Client: The target is a bacterial peptidase: MEKIRNILILLHGAEKVEDLNYPGAGLHSLKGDLKGYWSVTVTGNYRIIFRFENGNAHLVDYLDYH

The starting antibody Fv, numbered sequentially along each chain, is: VH: QVQLQESGPGLVKPSETLSLTCTVSGGSPRRLLGFGGWIRQPPGKGLEWIGSIYLGFGAVYNPSLKSRVTISVDTSKNQFSLKMNSMTAADTAVYYCARLQLIVQKTSVLNILIYFDYWGQGTLVTVSS VL: QSALTQPPSVSGAPGQRVAISCTGSSADIITGNSVHWYQQLPRTAPKLLIYGNSNRPSGVPDRFSGSQSGTSASLVITGLQPEDEADYFCQSTDDYTFVTVFGTGTKVTVL

In silico complex, binder last:
Amino acid sequence: MEKIRNILILLHGAEKVEDLNYPGAGLHSLKGDLKGYWSVTVTGNYRIIFRFENGNAHLVDYLDYH
Amino acid sequence: QVQLQESGPGLVKPSETLSLTCTVSGGSPRRLLGFGGWIRQPPGKGLEWIGSIYLGFGAVYNPSLKSRVTISVDTSKNQFSLKMNSMTAADTAVYYCARLQLIVQKTSVLNILIYFDYWGQGTLVTVSS
Amino acid sequence: QSALTQPPSVSGAPGQRVAISCTGSSADIITGNSVHWYQQLPRTAPKLLIYGNSNRPSGVPDRFSGSQSGTSASLVITGLQPEDEADYFCQSTDDYTFVTVFGTGTKVTVL
Repeated sequence: MEKIRNILILLHGAEKVEDLNYPGAGLHSLKGDLKGYWSVTVTGNYRIIFRFENGNAHLVDYLDYH
Repeated sequence: QVQLQESGPGLVKPSETLSLTCTVSGGSPRRLLGFGGWIRQPPGKGLEWIGSIYLGFGAVYNPSLKSRVTISVDTSKNQFSLKMNSMTAADTAVYYCARLQLIVQKTSVLNILIYFDYWGQGTLVTVSS
Repeated sequence: QSALTQPPSVSGAPGQRVAISCTGSSADIITGNSVHWYQQLPRTAPKLLIYGNSNRPSGVPDRFSGSQSGTSASLVITGLQPEDEADYFCQSTDDYTFVTVFGTGTKVTVL
């Protein structure tokens, strides 16, 4: 649970999506039916998915890249 | 549209372990897992949160139930599950699974919205000899 | 033991206004966290009604409104309709521990 708190603090403090590209984050935009969403690495093969709307991270979800 | 469906036995003997599964369909493409929770409701009574799973991060449990509850995920089946040990008659209830939403709001202090936007239909579990 | 206290029941005639309070056992539980509301029609699963104190999901009529002030949150139903007869629950989640609490529940009766 500590890792999720750290990510949420980063999402709260971010003024733009590029602020989330910390070392190892692997920040990138998603394509297709997830167009408009971004992802950062949580651990190994697992990433968290989010979208900014009016400065809020309105959707925080999880994607397994296995 | 996201859909959740509980499955498992409707009858459990006292002292035995309840096992329920929530199957998630629809929603996010081919990755229907994310954050979810289990909530129960004894007949004629209110809602009691059992626990939530934050896939990739871990689970959080109701402190009064924590010693006998485990929530787990099977990503290959798009399922998350509840195990509750040492069932008693007081555990007779309708058990719901629900999808958990998490939104980080841009405010002067950290404000996190955590709520259940889609629920399963519920399954009655009776604990009886 | 954290708890969100609601009145057991409220009632009103069609067209009237009813209000449901949701009060934490600690003032900081409500003041520091957002409150969400669920409607449970008879013999059905709960349905999200209000999230983040005051936001209505798509499909929820604007006669449902929510607010938070100090030590409590409130759900208000204006223009009360017969189909609003249901149980209503508030919910909060601690943003540090992620522990979730539901309110004690309120039965709304339409006279």

Consultant: Every structure and outcome here is a computed prediction, with no experiment to confirm it.

Client: VH Ile112 rests against target Leu8. Is predicted binding lost with Ile112Val?

Consultant: No, it improves, and this variant becomes the reference. Valine still meets Leu8, while a few contacts elsewhere disappear, so the contacts don't explain the gain.

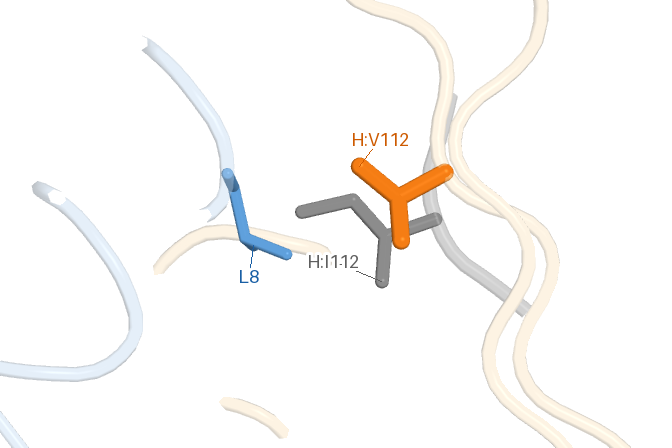
VH Ile112Val beside target Leu8, with the old side chain gray, the new one orange and target residues blue. Throughout, dashed lines are the polar contacts of just the one model drawn; the discussion ignores those that don't recur across predictions.

Client: VL Thr100 has no stable target contact. True or false: Thr100Ser would outperform the reference.

Consultant: False, they are predicted to tie, so threonine stays. Serine doesn't engage the target either, which probably explains the indifference.

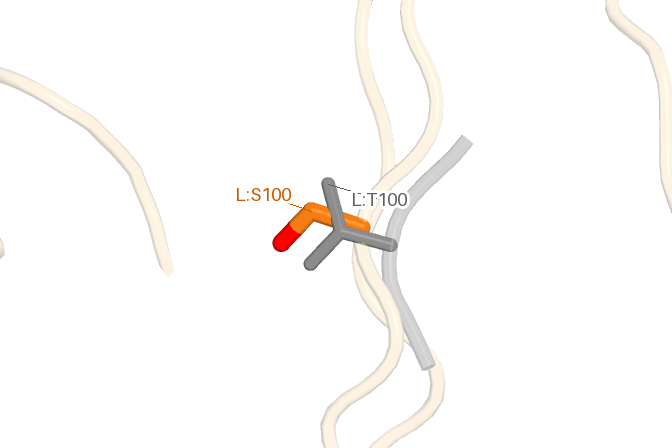
VL Thr100Ser, with no target residue near enough to draw.

Client: VH Val104 contacts target Leu8, Leu11 and His12, and shares a backbone hydrogen bond with Ala57. Any binding benefit from Val104Leu?

Consultant: None, it's a predicted liability. Leucine keeps Leu11 and His12 but loses Leu8 and the hydrogen bond as the binder shifts. It may be too long to fit against this helix.

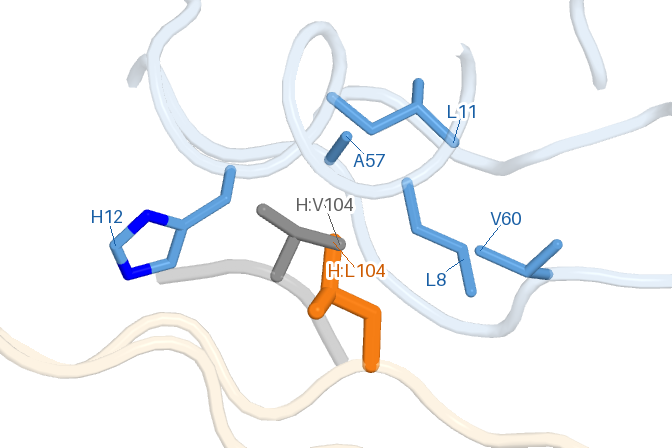
VH Val104Leu with target Leu8, Leu11, His12, Ala57 and Val60.

Client: VH Arg30 grazes target Asp33. What's the outcome of combining VH Arg30Gly with Val104Leu?

Consultant: A reduction in predicted binding. Glycine makes no lasting contact. Leucine retains the bond to target Ala57 this time but again misses Leu8, suggesting that side-chain fit is the recurring problem.

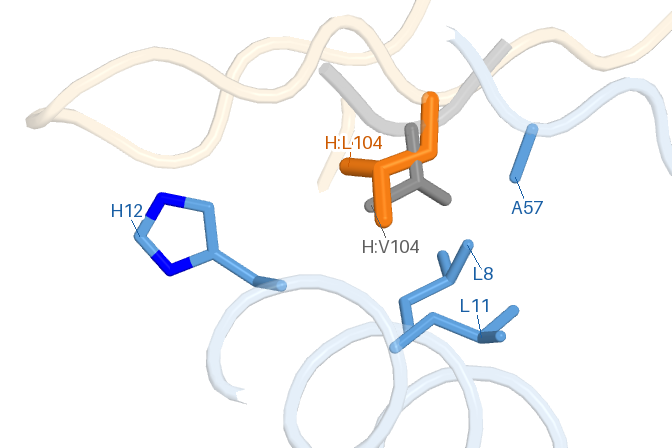
VH Val104Leu with target Leu8, Leu11, His12 and Ala57.

Client: VH Pro29 touches target Asp33, and VH Leu32 touches target Asp61 and Leu63. Is binding lost with Pro29Ile plus Leu32Gly?

Consultant: Yes, predicted binding falls sharply, and the binder cannot be placed reliably. Losing proline's rigidity and leucine's bulk may unsettle CDR-H1, but neither can be blamed alone.

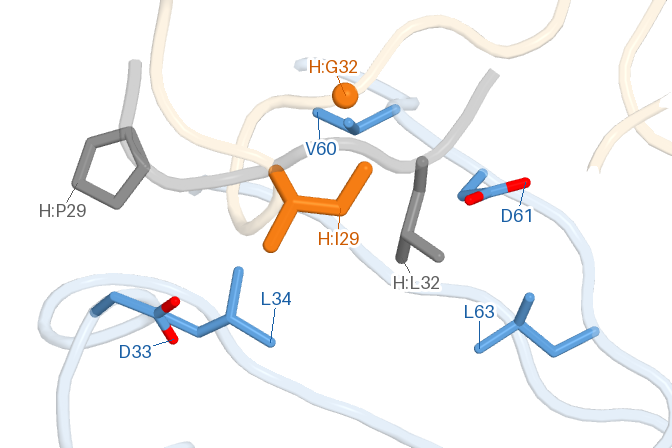
VH Pro29Ile and Leu32Gly laid onto the earlier pose, with target Asp33, Leu34, Val60, Asp61 and Leu63.

Client: VH Gly56 brushes target Tyr62, while VH Leu102 contacts target Leu8 and Leu59, bonding to the latter's backbone. True or false: Gly56Met with Leu102Asn would beat the reference.

Consultant: False, it is predicted to fall far short. Methionine reaches target Ile48, while asparagine keeps only the backbone bond. A polar amide probably suits those leucines poorly, though methionine may contribute.

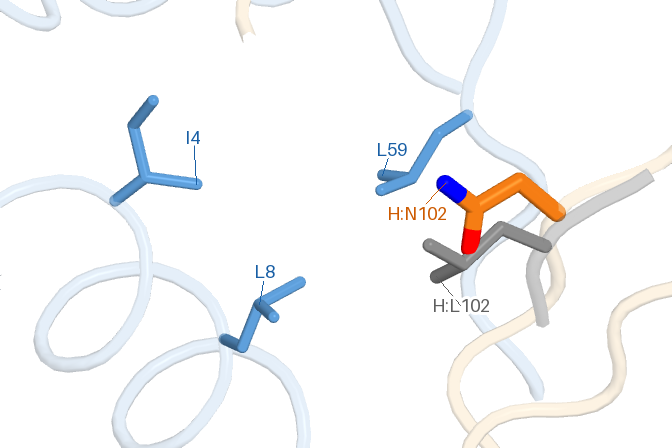
VH Leu102Asn with target Ile4, Leu8 and Leu59.

Client: VH Leu55 skims target Asp61 and Tyr62, and VH Gln105 skims target His12 and Asn56. Any benefit from Leu55Val plus Gln105Leu?

Consultant: Yes, a predicted benefit, and both enter the reference. Their contacts stay light, with leucine also brushing target Gly55. Elsewhere, VH Pro29 gains target Tyr37 and VH Phe57 loses its backbone bond to target Met1. No clear cause emerges.

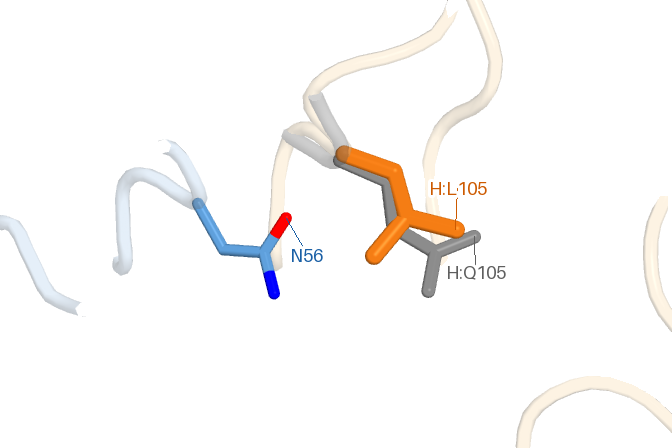
VH Gln105Leu beside target Asn56.

Client: VL Tyr96 lies against target Arg5 and hydrogen-bonds to it through its own backbone. What comes of VL Tyr96Glu with Leu105Pro at that lightly engaged VH position?

Consultant: Weaker predicted binding. Proline grazes target His12 and Asn56, and glutamate hardly reaches Arg5, although VL Asp95 gains a salt bridge and hydrogen bond there. Lost aromatic packing or proline's backbone constraint could be responsible.

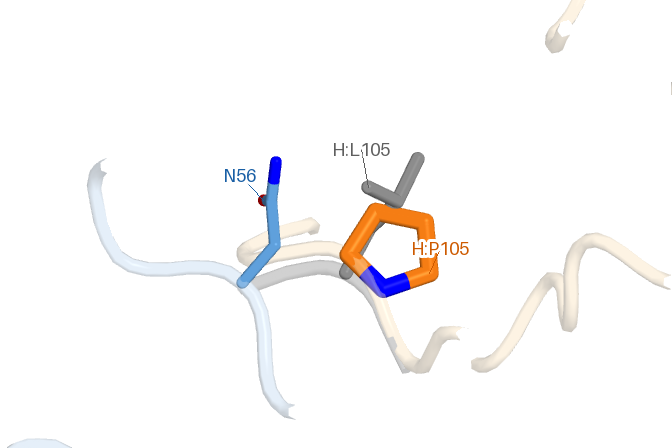
VH Leu105Pro beside target Asn56.

Client: VH Leu32 now sits against target Leu34, Ile49, Val60 and Asp61, and VH Gly34 just reaches Val60. Is binding lost with Leu32Gly plus Gly34Asp?

Consultant: Yes, it is predicted to decline. The new glycine offers only a backbone hydrogen bond to Asp61, and the aspartate puts a negative charge near that same acid. Both lost packing and repulsion are plausible costs.

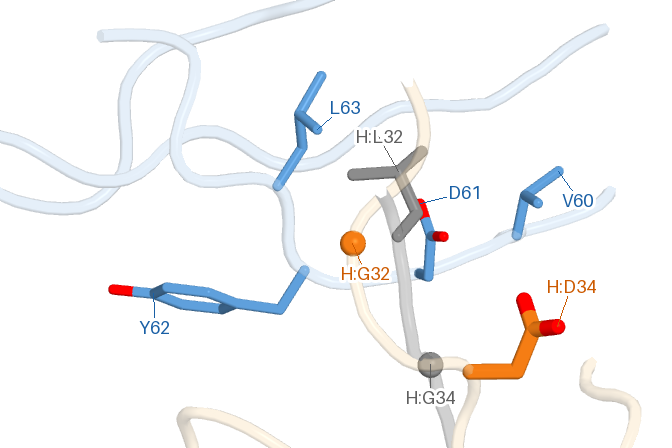
VH Leu32Gly and Gly34Asp with target Val60, Asp61, Tyr62 and Leu63, the old binder laid onto the new pose.

Client: VH Leu110 leans on target Leu8 and His12. True or false: Leu110Phe would bind better than the reference.

Consultant: False, it is expected to underperform. Phenylalanine keeps both and adds target Ile9, but VH Leu32 loses target Val60 and VH Phe57 loses target Leu59. The larger ring may disturb packing elsewhere.

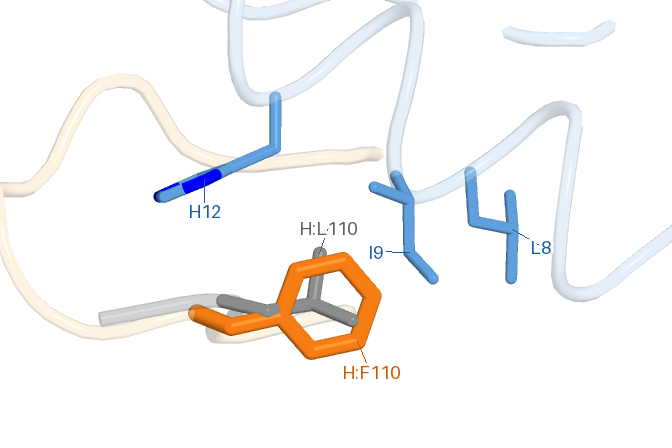
VH Leu110Phe with target Leu8, Ile9 and His12.

Client: VH Arg30 now lacks a stable contact, and VH Gly56 only brushes target Tyr62. Any benefit from Arg30Ser plus Gly56Tyr?

Consultant: Yes, predicted binding improves, making this the reference. Serine remains unengaged, while tyrosine settles against Tyr62. VH Ser28 and Phe57 also gain backbone hydrogen bonds to target Tyr37 and Met1, respectively. Aromatic packing is a likely contributor, though neither replacement is tested alone.

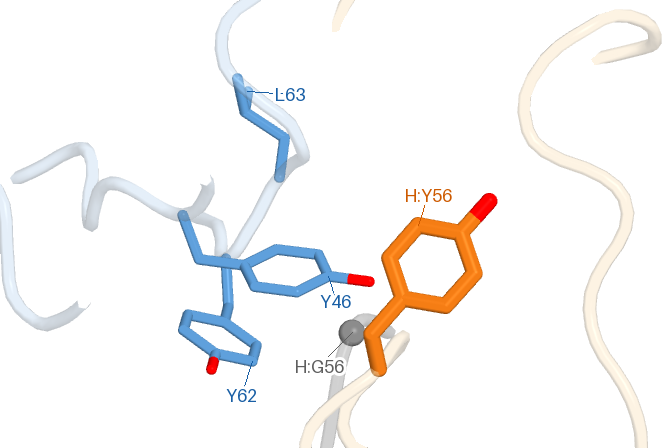
VH Gly56Tyr with target Tyr46, Tyr62 and Leu63.

Client: VH Ile103 rests on target His58. What's the binding outcome of Ile103Val?

Consultant: No meaningful predicted shift, so isoleucine stays. Valine keeps the contact, suggesting that the extra carbon is dispensable.

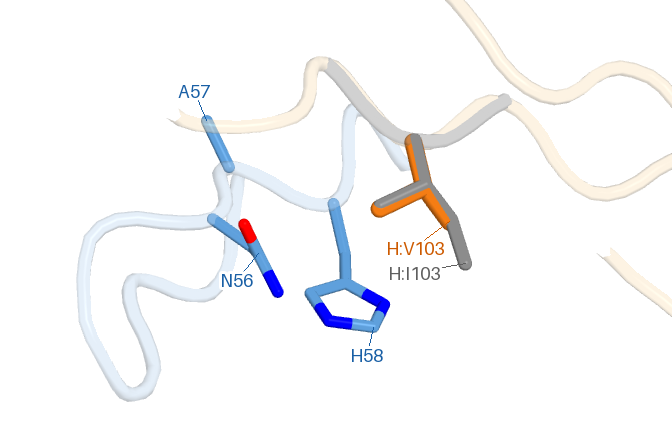
VH Ile103Val with target Asn56, Ala57 and His58.

Client: VH Arg31 forms a salt bridge with target Asp33 and touches Leu34, while VL Tyr96 holds target Arg5. Is binding lost with VH Arg31Ser plus VL Tyr96His?

Consultant: Yes, the predicted loss is large. Serine merely grazes Asp33 and Leu34, and histidine meets Arg5 without the hydrogen bond. Losing either polar link could matter.

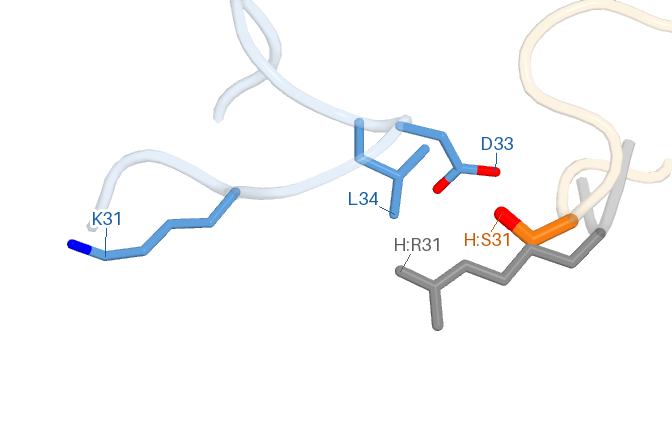
VH Arg31Ser with target Lys31, Asp33 and Leu34.

Client: VH Leu110 now contacts just target His12. True or false: Leu110Thr would outperform the reference.

Consultant: False, it is predicted to do far worse, with no dependable binding arrangement to inspect. Threonine may be too short and polar where phenylalanine seems too bulky.

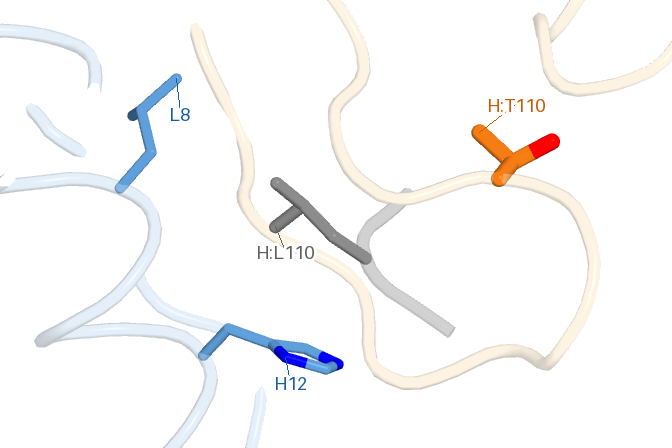
VH Leu110Thr laid onto the earlier pose, with target Leu8 and His12.

Client: VH Ile103 meets target His58, and VH Val112 meets target Leu8. Any benefit from Ile103Leu plus Val112Ile?

Consultant: None, it's a severe predicted liability, and the new contacts are too uncertain to read. Undoing the favorable valine replacement probably costs something, and leucine's different branching may add to that.

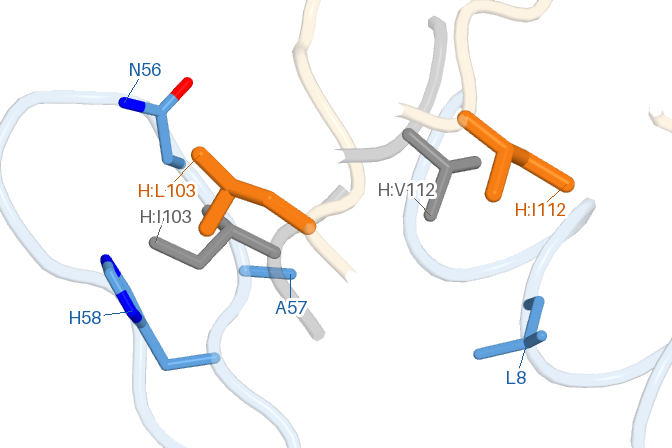
VH Ile103Leu and Val112Ile with target Leu8, Asn56, Ala57 and His58.

Client: What's the outcome of VH Ile103Asn, at that same contact with target His58?

Consultant: Reduced predicted binding. Asparagine still touches His58, so the contacts give little explanation. Beta-branched isoleucine and valine may better support the extended backbone that pairs with the target strand.

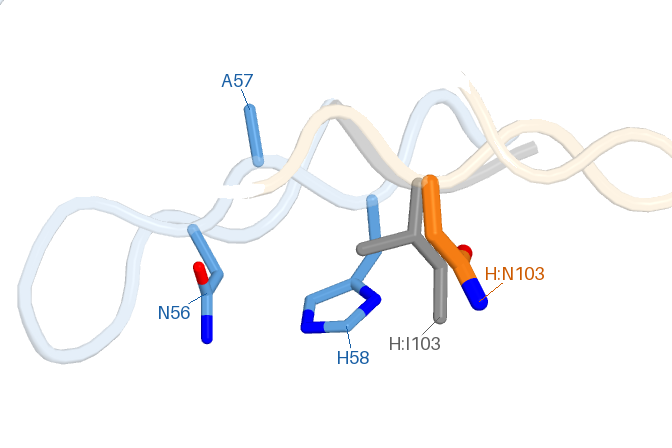
VH Ile103Asn with target Asn56, Ala57 and His58.

Client: Which design is best overall?

Consultant: The one carrying VH Arg30Ser, Leu55Val, Gly56Tyr, Gln105Leu and Ile112Val, with VL unchanged. It has a confidently modelled interface and far better predicted binding than the start: VH: QVQLQESGPGLVKPSETLSLTCTVSGGSPSRLLGFGGWIRQPPGKGLEWIGSIYVYFGAVYNPSLKSRVTISVDTSKNQFSLKMNSMTAADTAVYYCARLQLIVLKTSVLNVLIYFDYWGQGTLVTVSS VL: QSALTQPPSVSGAPGQRVAISCTGSSADIITGNSVHWYQQLPRTAPKLLIYGNSNRPSGVPDRFSGSQSGTSASLVITGLQPEDEADYFCQSTDDYTFVTVFGTGTKVTVL

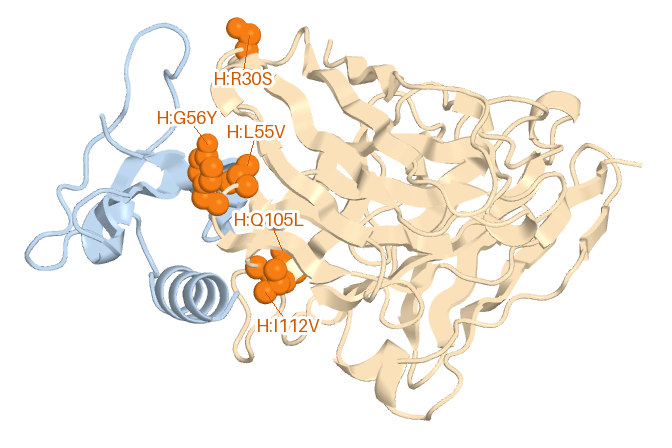
The final complex, with the target pale blue, the binder pale orange and changed side chains as orange spheres.

Client: So what does this target want from a binder?

Consultant: The predictions favor closely sized aliphatic side chains against the target helix bearing Leu8 and His12: valine at VH 104 and 112, and leucine at VH 110 and probably 102. The backbones of VH 102 and 104 pair with target Leu59 and Ala57, with isoleucine or valine preferred at VH 103.

Paired replacements support, less directly, VH Arg31 opposite target Asp33, VH Leu32 for hydrophobic packing, VH Tyr56 against target Tyr62 and VL Tyr96 against target Arg5. VH Tyr54, VH Phe57 and VL Phe98 cover the target's N-terminal region with aromatic rings, though no variant tests them.

The predictions argue against enlarging VH 104, 110 or 112 and against polar residues at VH 103 or 110. More tentatively, they discourage asparagine at VH 102, glycine at VH 32 and an acid beside target Asp61.